# Interface variants of a minibinder against a DjlA N-terminal domain-containing protein

Target, a bacterial co-chaperone DjlA N-terminal domain-containing protein: MMKGEEGVSMRISLLDRSLYYKSLMILIRKDRQIHDEEKKLMLSIGKMLGFDLKFCTKTMEELLDNNHIVDALPRFSGTDIALCFIRDGLRMSASDGQIHEAEVKWLESVAESNGLRHLWIAELEKLSRASHGHPYNSLELRNFEWE

Starting minibinder, 93 residues: SLDFIADKLEKLLKLLEKEIKKKGVKDKEVAIMFTQYDFIWQQLKQGFESYNEEIDSKGGKASKEEKKEQKRIKKRYNRTKKQYDKVAKKFSQ

Modelled complex:
């Protein structure tokens, strides 16, 4: 689909990949119980990001066992990866057919922190007007290469 | 590669040390930087452990080149770990 096109081949830095993975896990944890299906999704995303499987498993267990996990706002190194995270996060937040308010509110703060406030309403409108089905097939992260 | 992760983390840790001197370890942004860099450290640590398990599982079947590379990578890892430990100690109370 989105193959090959880019005169602007975005390479995701190690820091940005790490921020994406950690922040997405923090996001889906906010308003819902994490079941096996969500765990499998996160492991698949970690693999897509090039992370070691044991690292992904250990990190997920630590974040889910939580007790003082800080809701730190990620600051990505560039607009493209930040917007990718916002779009993927919104899709994940709506994936079960419900709008998870705390997740969406946190994503708004992430957008603001990354200088994307001016795009937030448009991205939210895209989500609400489209009858999307499945986030797996639409993750924009898949269009990126990494360092 | 483990070299790439170690190189990147060492640069990030130097940036963090600079921010600690400017703002202190209790500054909110400094604490956030540390949690982000600690995540990368955990990635390096697990990657190194996985690499060692792979080589060690070969026992005598590992080539001389593989064992020599393992030694080199361990030396590199220990250098990065020393830098990480120095920084992390500033955040433990």
């Amino acid at each position: 689909m989105m193959k090959g096109e880019e005169g602007v081949s975005m390479r995701i830095s190690l820091l940005d990949r790490s921020l994406y993975y950690k922040s997405l896990m923090i996001l889906i944890r906010k308003d819902r119980q994490i079941h096996d299906e969500e765990k499998k999704l996160m492991l698949s995303i970690g693999k897509m990001l090039g992370f070691d499987l044991k690292f992904c498993t250990k990190t997920m267990e630590e974040l889910l066992d939580n007790n003082h996990i800080v809701d730190a706002l990620p600051r990505f190194s560039g607009t493209d990866i930040a917007l990718c995270f916002i779009r993927d996060g919104l899709r994940m937040s709506a994936s079960d057919g419900q709008i998870h308010e705390a997740e969406v509110k946190w994503l708004e703060s992430v957008a603001e922190s990354n200088g994307l406030r001016h795009l937030w309403i448009a991205e939210l409108e895209k989500l609400s007007r489209a009858s999307h089905g499945h986030p797996y097939n639409s993750l924009e992260l898949r269009n990126f290469e990494w360092e | 590669s483990l070299d790439f992760i170690a190189d990147k983390l060492e640069k990030l840790l130097k940036l963090l040390e600079k921010e600690i001197k400017k703002k202190g370890v209790k500054d909110k942004e400094v604490a956030i930087m540390f949690t982000q860099y600690d995540f990368i450290w955990q990635q390096l640590k697990q990657g190194f452990e996985s690499y060692n398990e792979e080589i060690d599982s070969k026992g005598g079947k590992a080539s001389k080149e593989e064992k020599k590379e393992q030694k080199r990578i361990k030396k590199r890892y220990n250098r990065t770990k020393k830098q990480y430990d120095k920084v992390a100690k500033k955040f433990s109370q």

The target site is largely helical. Its hydrophobic surface includes Leu14, Leu15, Leu19, Tyr21, Phe51 and Phe55, with charged Lys22, Asp52, Lys54 and Glu62 nearby. Binder helix 2 supplies most of the interface, while helix 1 meets target Leu14 and Glu147.

All structures and binding effects here are computed, not measured. Each variant is compared with its parent, the best design up to that point.

## E53Q

Binder Glu53, on helix 2, forms a salt bridge with target Lys54. Replacing it with glutamine would probably compromise binding. The variant has no reliably modeled pose, but loss of the charge pair is a plausible cause. Glu53 stays.

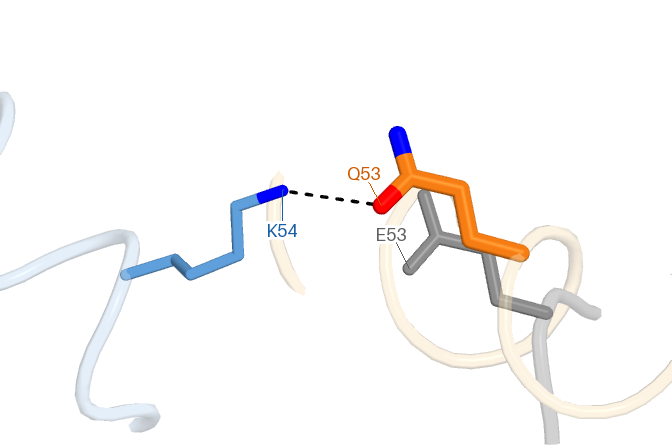
E53Q beside target Lys54, with the old side chain in gray, the new one in orange and target residues in blue. In every panel, a dashed line is a polar contact in that particular model; the discussion ignores those that don't recur across predictions.

## T35D

Binder Thr35, on helix 2, only grazes target Lys22. When T35D is modeled, the complex is greatly stabilized. Asp35 forms a salt bridge with Lys22 and rests against target Val70, while binder Gln43 gains a hydrogen bond to target Ser18. Pairing the lysine with a carboxylate probably drives the gain. T35D is carried forward.

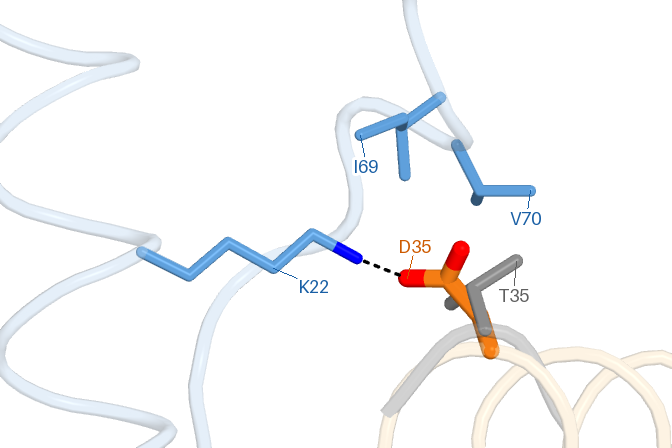
T35D with target Lys22, Ile69 and Val70.

## Q43R

Binder Gln43, on helix 2, hydrogen-bonds to target Ser18 and lies against Phe51 and Phe55. Predicted binding after Q43R is much weaker. No dependable pose emerges; a longer, charged side chain may fit poorly beside these rings. The parent stands.

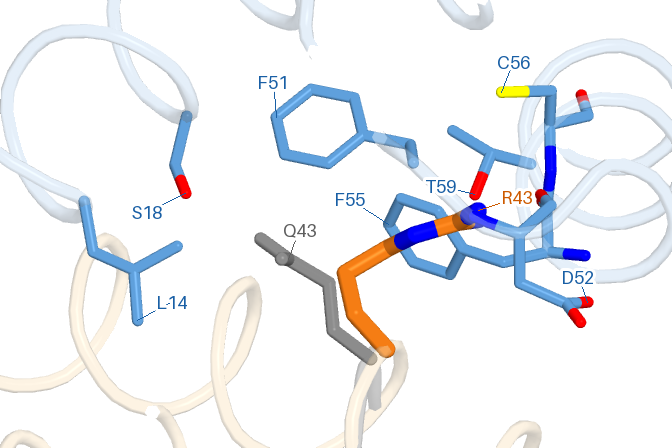
Q43R laid onto the parent's pose, near target Ser18, Phe51 and Phe55.

## F4E and Q42K

Binder Phe4, on helix 1, touches target Glu147, and binder Gln42, on helix 2, touches target Phe55. In this double variant, the modeled association is weaker than in the parent. Lys42 keeps the Phe55 contact and pairs with target Glu62, but Glu4 finds no stable partner, and binder Gln43 loses its hydrogen bond to target Ser18. Repulsion between Glu4 and Glu147 may contribute, although the two mutations' effects are not separated. Neither is kept here.

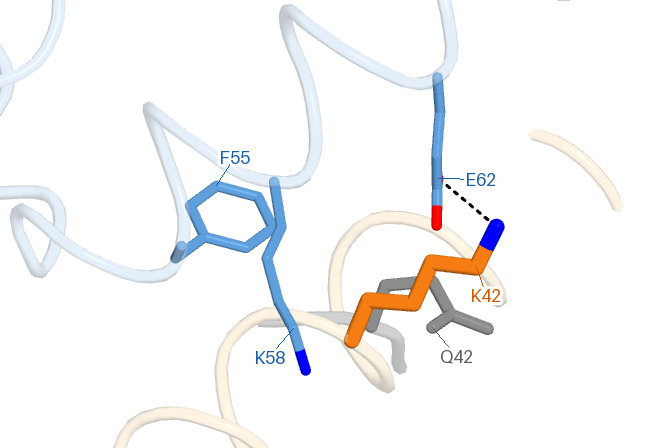
Q42K with target Phe55, Lys58 and Glu62.

## D35P

Binder Asp35 pairs with target Lys22 and contacts Val70. The predicted effect of D35P is to weaken binding sharply. The binder cannot be placed with confidence. Proline removes the charge and probably also distorts helix 2, since it lacks a backbone amide hydrogen. Asp35 stays.

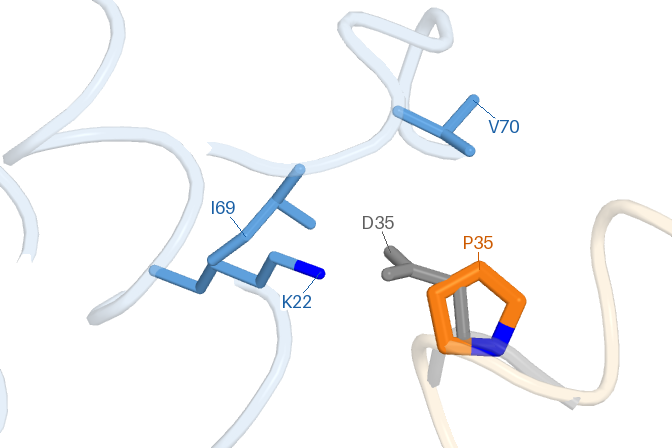
D35P laid onto the parent's pose, near target Lys22, Ile69 and Val70.

## Q36N and Q42K

On helix 2, binder Gln36 and Gln42 lie against target Leu19 and Phe55, respectively. The predicted outcome of mutating both is a gain of affinity. Both contacts persist, and Asn36 adds a hydrogen bond to target Lys22. The shorter amide may be better placed, and Lys42 may suit the nearby acidic target Glu62, though no salt bridge appears in this model. Neither mutation can be credited alone, and both are carried forward.

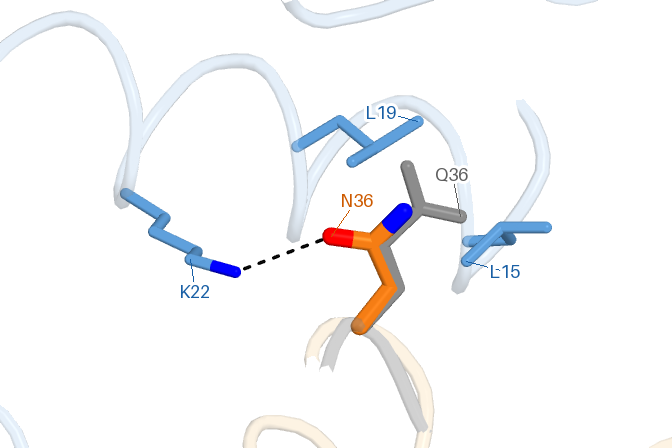
Q36N with target Leu15, Leu19 and Lys22.

## K42V

Binder Lys42 rests against target Phe55. A valine here would probably compromise binding severely. Val42 still touches Phe55, but farther along the helix, binder Gln46 loses contact with target Lys54, and binder Ser50 loses its hydrogen bond to target Asp52. The short, β-branched side chain may alter how this stretch of helix sits. Lys42 is retained.

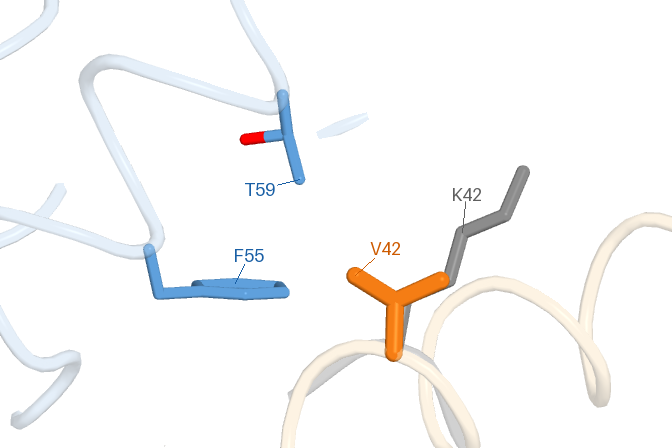
K42V with target Phe55 and Thr59.

## F39K

Binder Phe39, on helix 2, nestles among target Ser18, Tyr21, Lys22, Met25, Phe55 and Thr59. When F39K is modeled, the complex is strongly destabilized. Its geometry is uncertain, but lysine presumably cannot replace the ring's broad packing, and it brings a like charge toward Lys22. Phe39 stays.

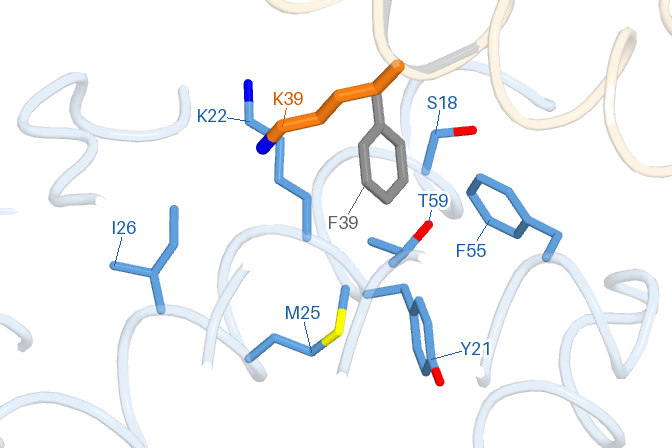
F39K laid onto the parent's pose, among target Tyr21, Lys22, Met25 and Phe55.

## I40Q

Binder Ile40, on helix 2, contacts target Leu14, Leu15 and Ser18. Computed binding after I40Q is far weaker, and no trustworthy pose results. A polar amide probably pays to shed water against the leucines and gains little in return. The parent is unchanged.

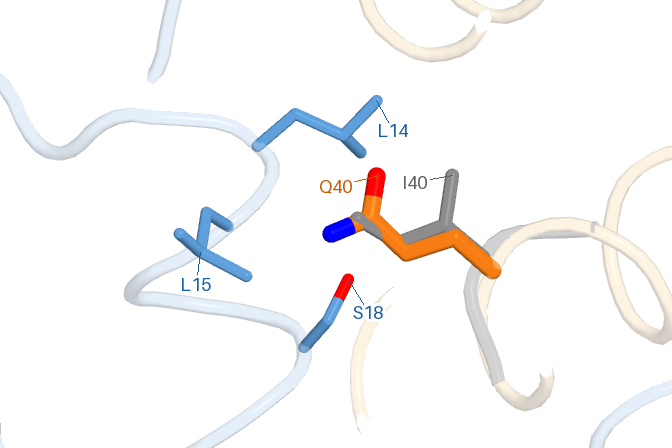
I40Q laid onto the parent's pose, near target Leu14, Leu15 and Ser18.

## F4R and Q43F

Binder Phe4 touches target Glu147, while binder Gln43 engages target Ser18, Phe51 and Phe55. In this variant, the association is predicted to be much weaker than in the parent. Arg4 only brushes Glu147. Phe43 meets both rings and target Leu14 but cannot hydrogen-bond to Ser18. Binder Glu29 gains a salt bridge with target Arg75, yet binder Ile5, Phe39 and Lys42 lose contact with target Leu14, Met25 and Phe55, respectively. This suggests a shifted interface, which either mutation could cause. Both are dropped.

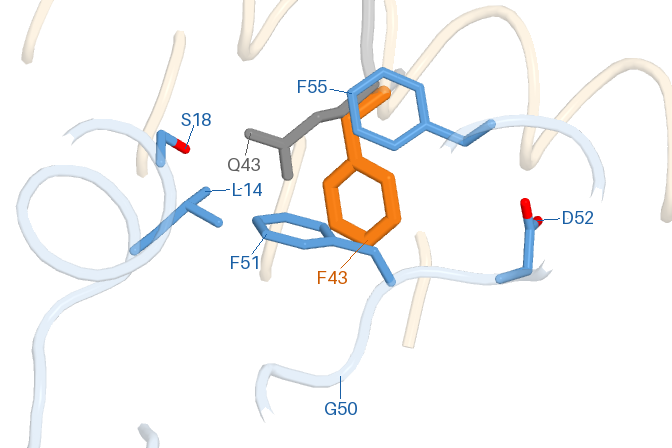
Q43F with target Leu14, Ser18, Phe51 and Phe55.

## Q46Y

Binder Gln46, on helix 2, lies against target Lys54 and Phe55. The modeled effect of Q46Y is to strengthen binding. Tyr46 keeps both contacts, reaches target Lys58 and hydrogen-bonds to Glu62. Its ring likely suits the phenylalanine and the lysines' aliphatic stems, while its hydroxyl serves the carboxylate. Elsewhere, binder Phe4 and Lys42 gain contacts with target Leu14 and Thr59, respectively, and binder Glu49 forms a salt bridge with Lys54. Q46Y is carried forward.

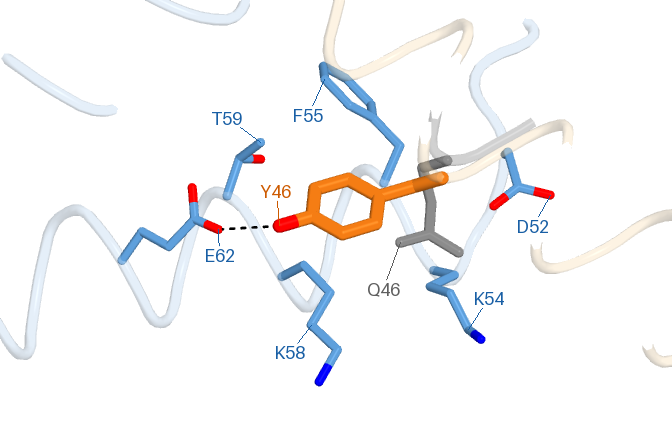
Q46Y with target Lys54, Phe55, Lys58 and Glu62.

## I5P

Binder Ile5, on helix 1, contacts target Leu14. The predicted outcome of I5P is essentially no change in affinity. Pro5 scarcely reaches Leu14, and binder Phe4 and Ile40 lose contact with target Leu14 and Ser18, respectively. These contacts may contribute little, and proline is often tolerated near the start of a helix. Ile5 stays.

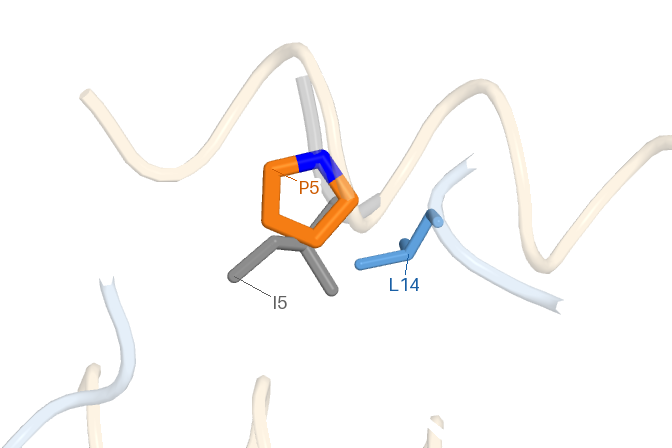
I5P with target Leu14.

## N36I

Binder Asn36 touches target Leu19 and hydrogen-bonds to Lys22. Substituting isoleucine would probably leave binding about as it is. Ile36 lies against target Leu15, Ser18 and Leu19, so added packing may offset the lost hydrogen bond. Asn36 is retained.

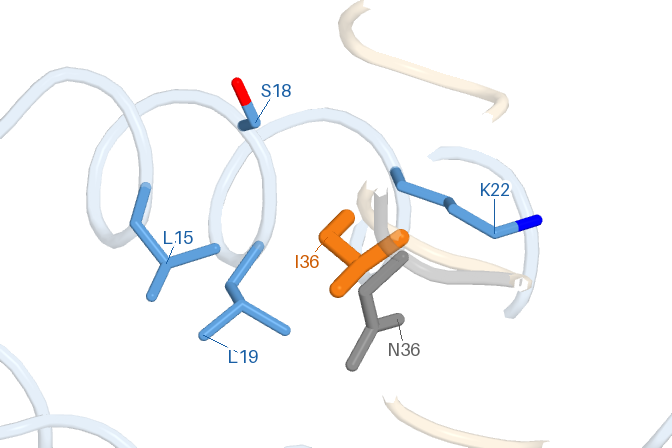
N36I with target Leu15, Ser18, Leu19 and Lys22.

## F4W

Binder Phe4 contacts target Leu14 and Glu147. When F4W is modeled, the stability of the complex is largely unaffected. Trp4 keeps both partners, while binder Ile5 loses its contact with Leu14. The larger ring apparently adds no useful packing overall. Phe4 stays.

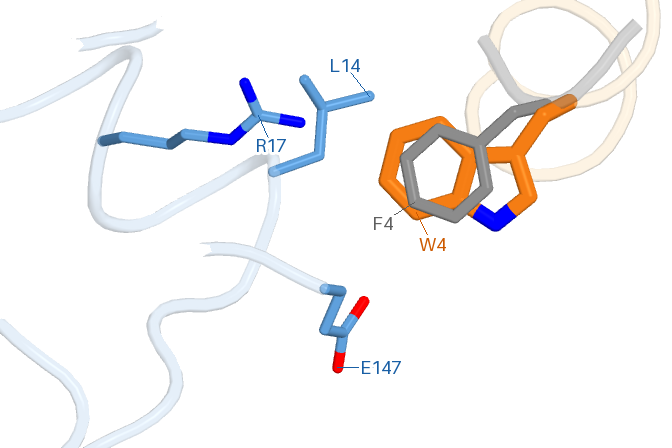
F4W with target Leu14, Arg17 and Glu147.

## I40F

In the current parent, binder Ile40 touches target Leu15 and Ser18. Expected binding after I40F is about the same. Phe40 meets target Leu14 and Leu15, and binder Gln43 switches its hydrogen bond from target Ser18 to Arg17. Binder Leu12 and Tyr46 gain packing against target Leu15 and Glu62, respectively, while binder Ile5 and Lys8 leave Leu14. Gains and losses seem to cancel, and Ile40 is retained.

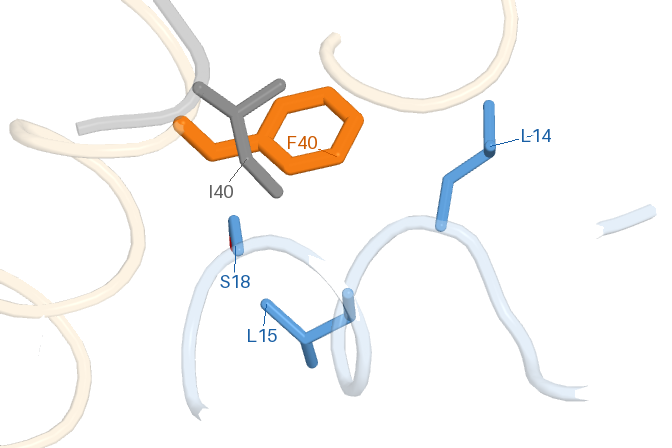
I40F with target Leu14, Leu15 and Ser18.

## F4I and F39N

Binder Phe4 touches target Leu14 and Glu147, and binder Phe39 fills the pocket around target Tyr21, Met25 and Phe55. In this variant, the computed association is far weaker than in the parent. Ile4 makes no lasting contact, and Asn39 keeps only Phe55. Binder Asn36 loses its hydrogen bond to target Lys22, and binder Ile40 leaves target Ser18. An underfilled pocket would be consistent with F39K, though F4I may contribute. Neither mutation is kept.

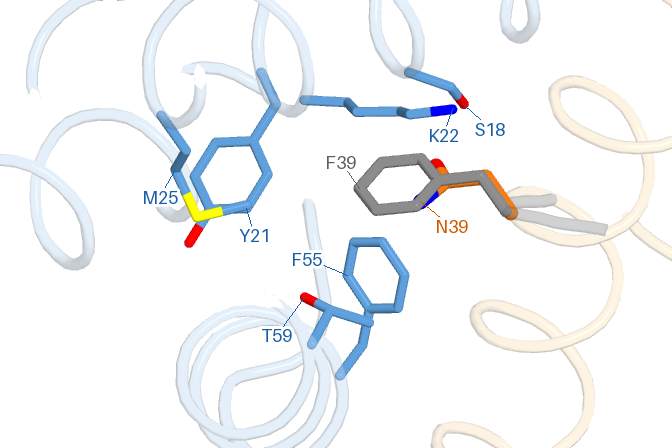
F39N with target Tyr21, Lys22, Met25 and Phe55.

## F39Y and Y46R

Binder Phe39 occupies the same pocket, while binder Tyr46 contacts target Lys54, Phe55, Lys58 and Glu62. The predicted outcome of this pair is a large loss of affinity. With no reliable pose, contacts cannot explain the result. The added hydroxyl may not fit the pocket, or Arg46 may be repelled by the target lysines. The parent stands.

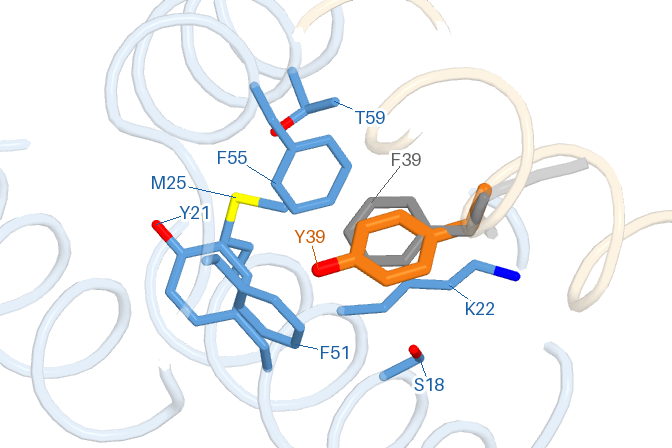
F39Y laid onto the parent's pose, among target Tyr21, Met25, Phe51 and Phe55.

## T35D, Q36N, Q42K and Q46Y together

Best design overall: SLDFIADKLEKLLKLLEKEIKKKGVKDKEVAIMFDNYDFIWKQLKYGFESYNEEIDSKGGKASKEEKKEQKRIKKRYNRTKKQYDKVAKKFSQ

This design carries these four mutations, all on helix 2, and is predicted to bind far better than the starting sequence. Its interface is modeled with confidence and includes salt bridges from binder Lys8 and Lys42 to target Glu147 and Glu62, respectively.

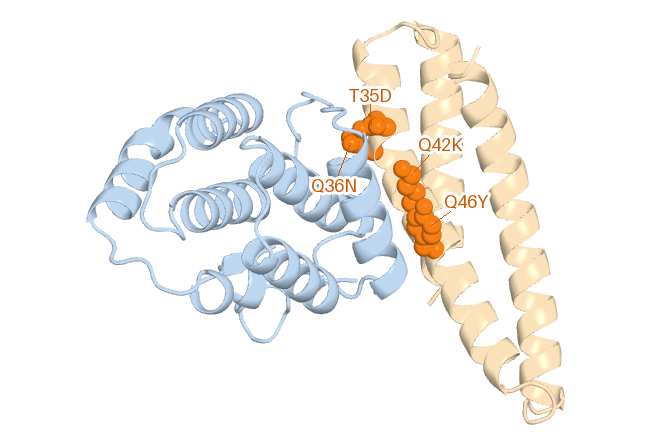
The final complex, with the target in pale blue, the binder in pale orange and side chains that differ from the start as orange spheres.

The predictions favor a binder helix with a hydrophobic center and matched polar flanks. At the center, binder Phe39 fills the pocket lined by target Tyr21, Met25 and Phe55, and isoleucine or phenylalanine at position 40 covers target Leu15. Beside them, binder Gln43 offers a neutral amide that both packs and hydrogen-bonds. On the flanks, the models favor acidic residues at binder positions 35 and 53 for target Lys22 and Lys54, and lysine at 42 and tyrosine at 46 for target Phe55 and Glu62. Binder position 36 accepts asparagine or isoleucine, and helix 1 tolerates Trp4 or Pro5.

Within the binder, the predictions disfavor lysine at 39, glutamine at 40, arginine at 43, valine at 42, proline at 35 and loss of the charge at 53. Other replacements of Phe39 and Gln43 also fare poorly, although they appear only in double variants.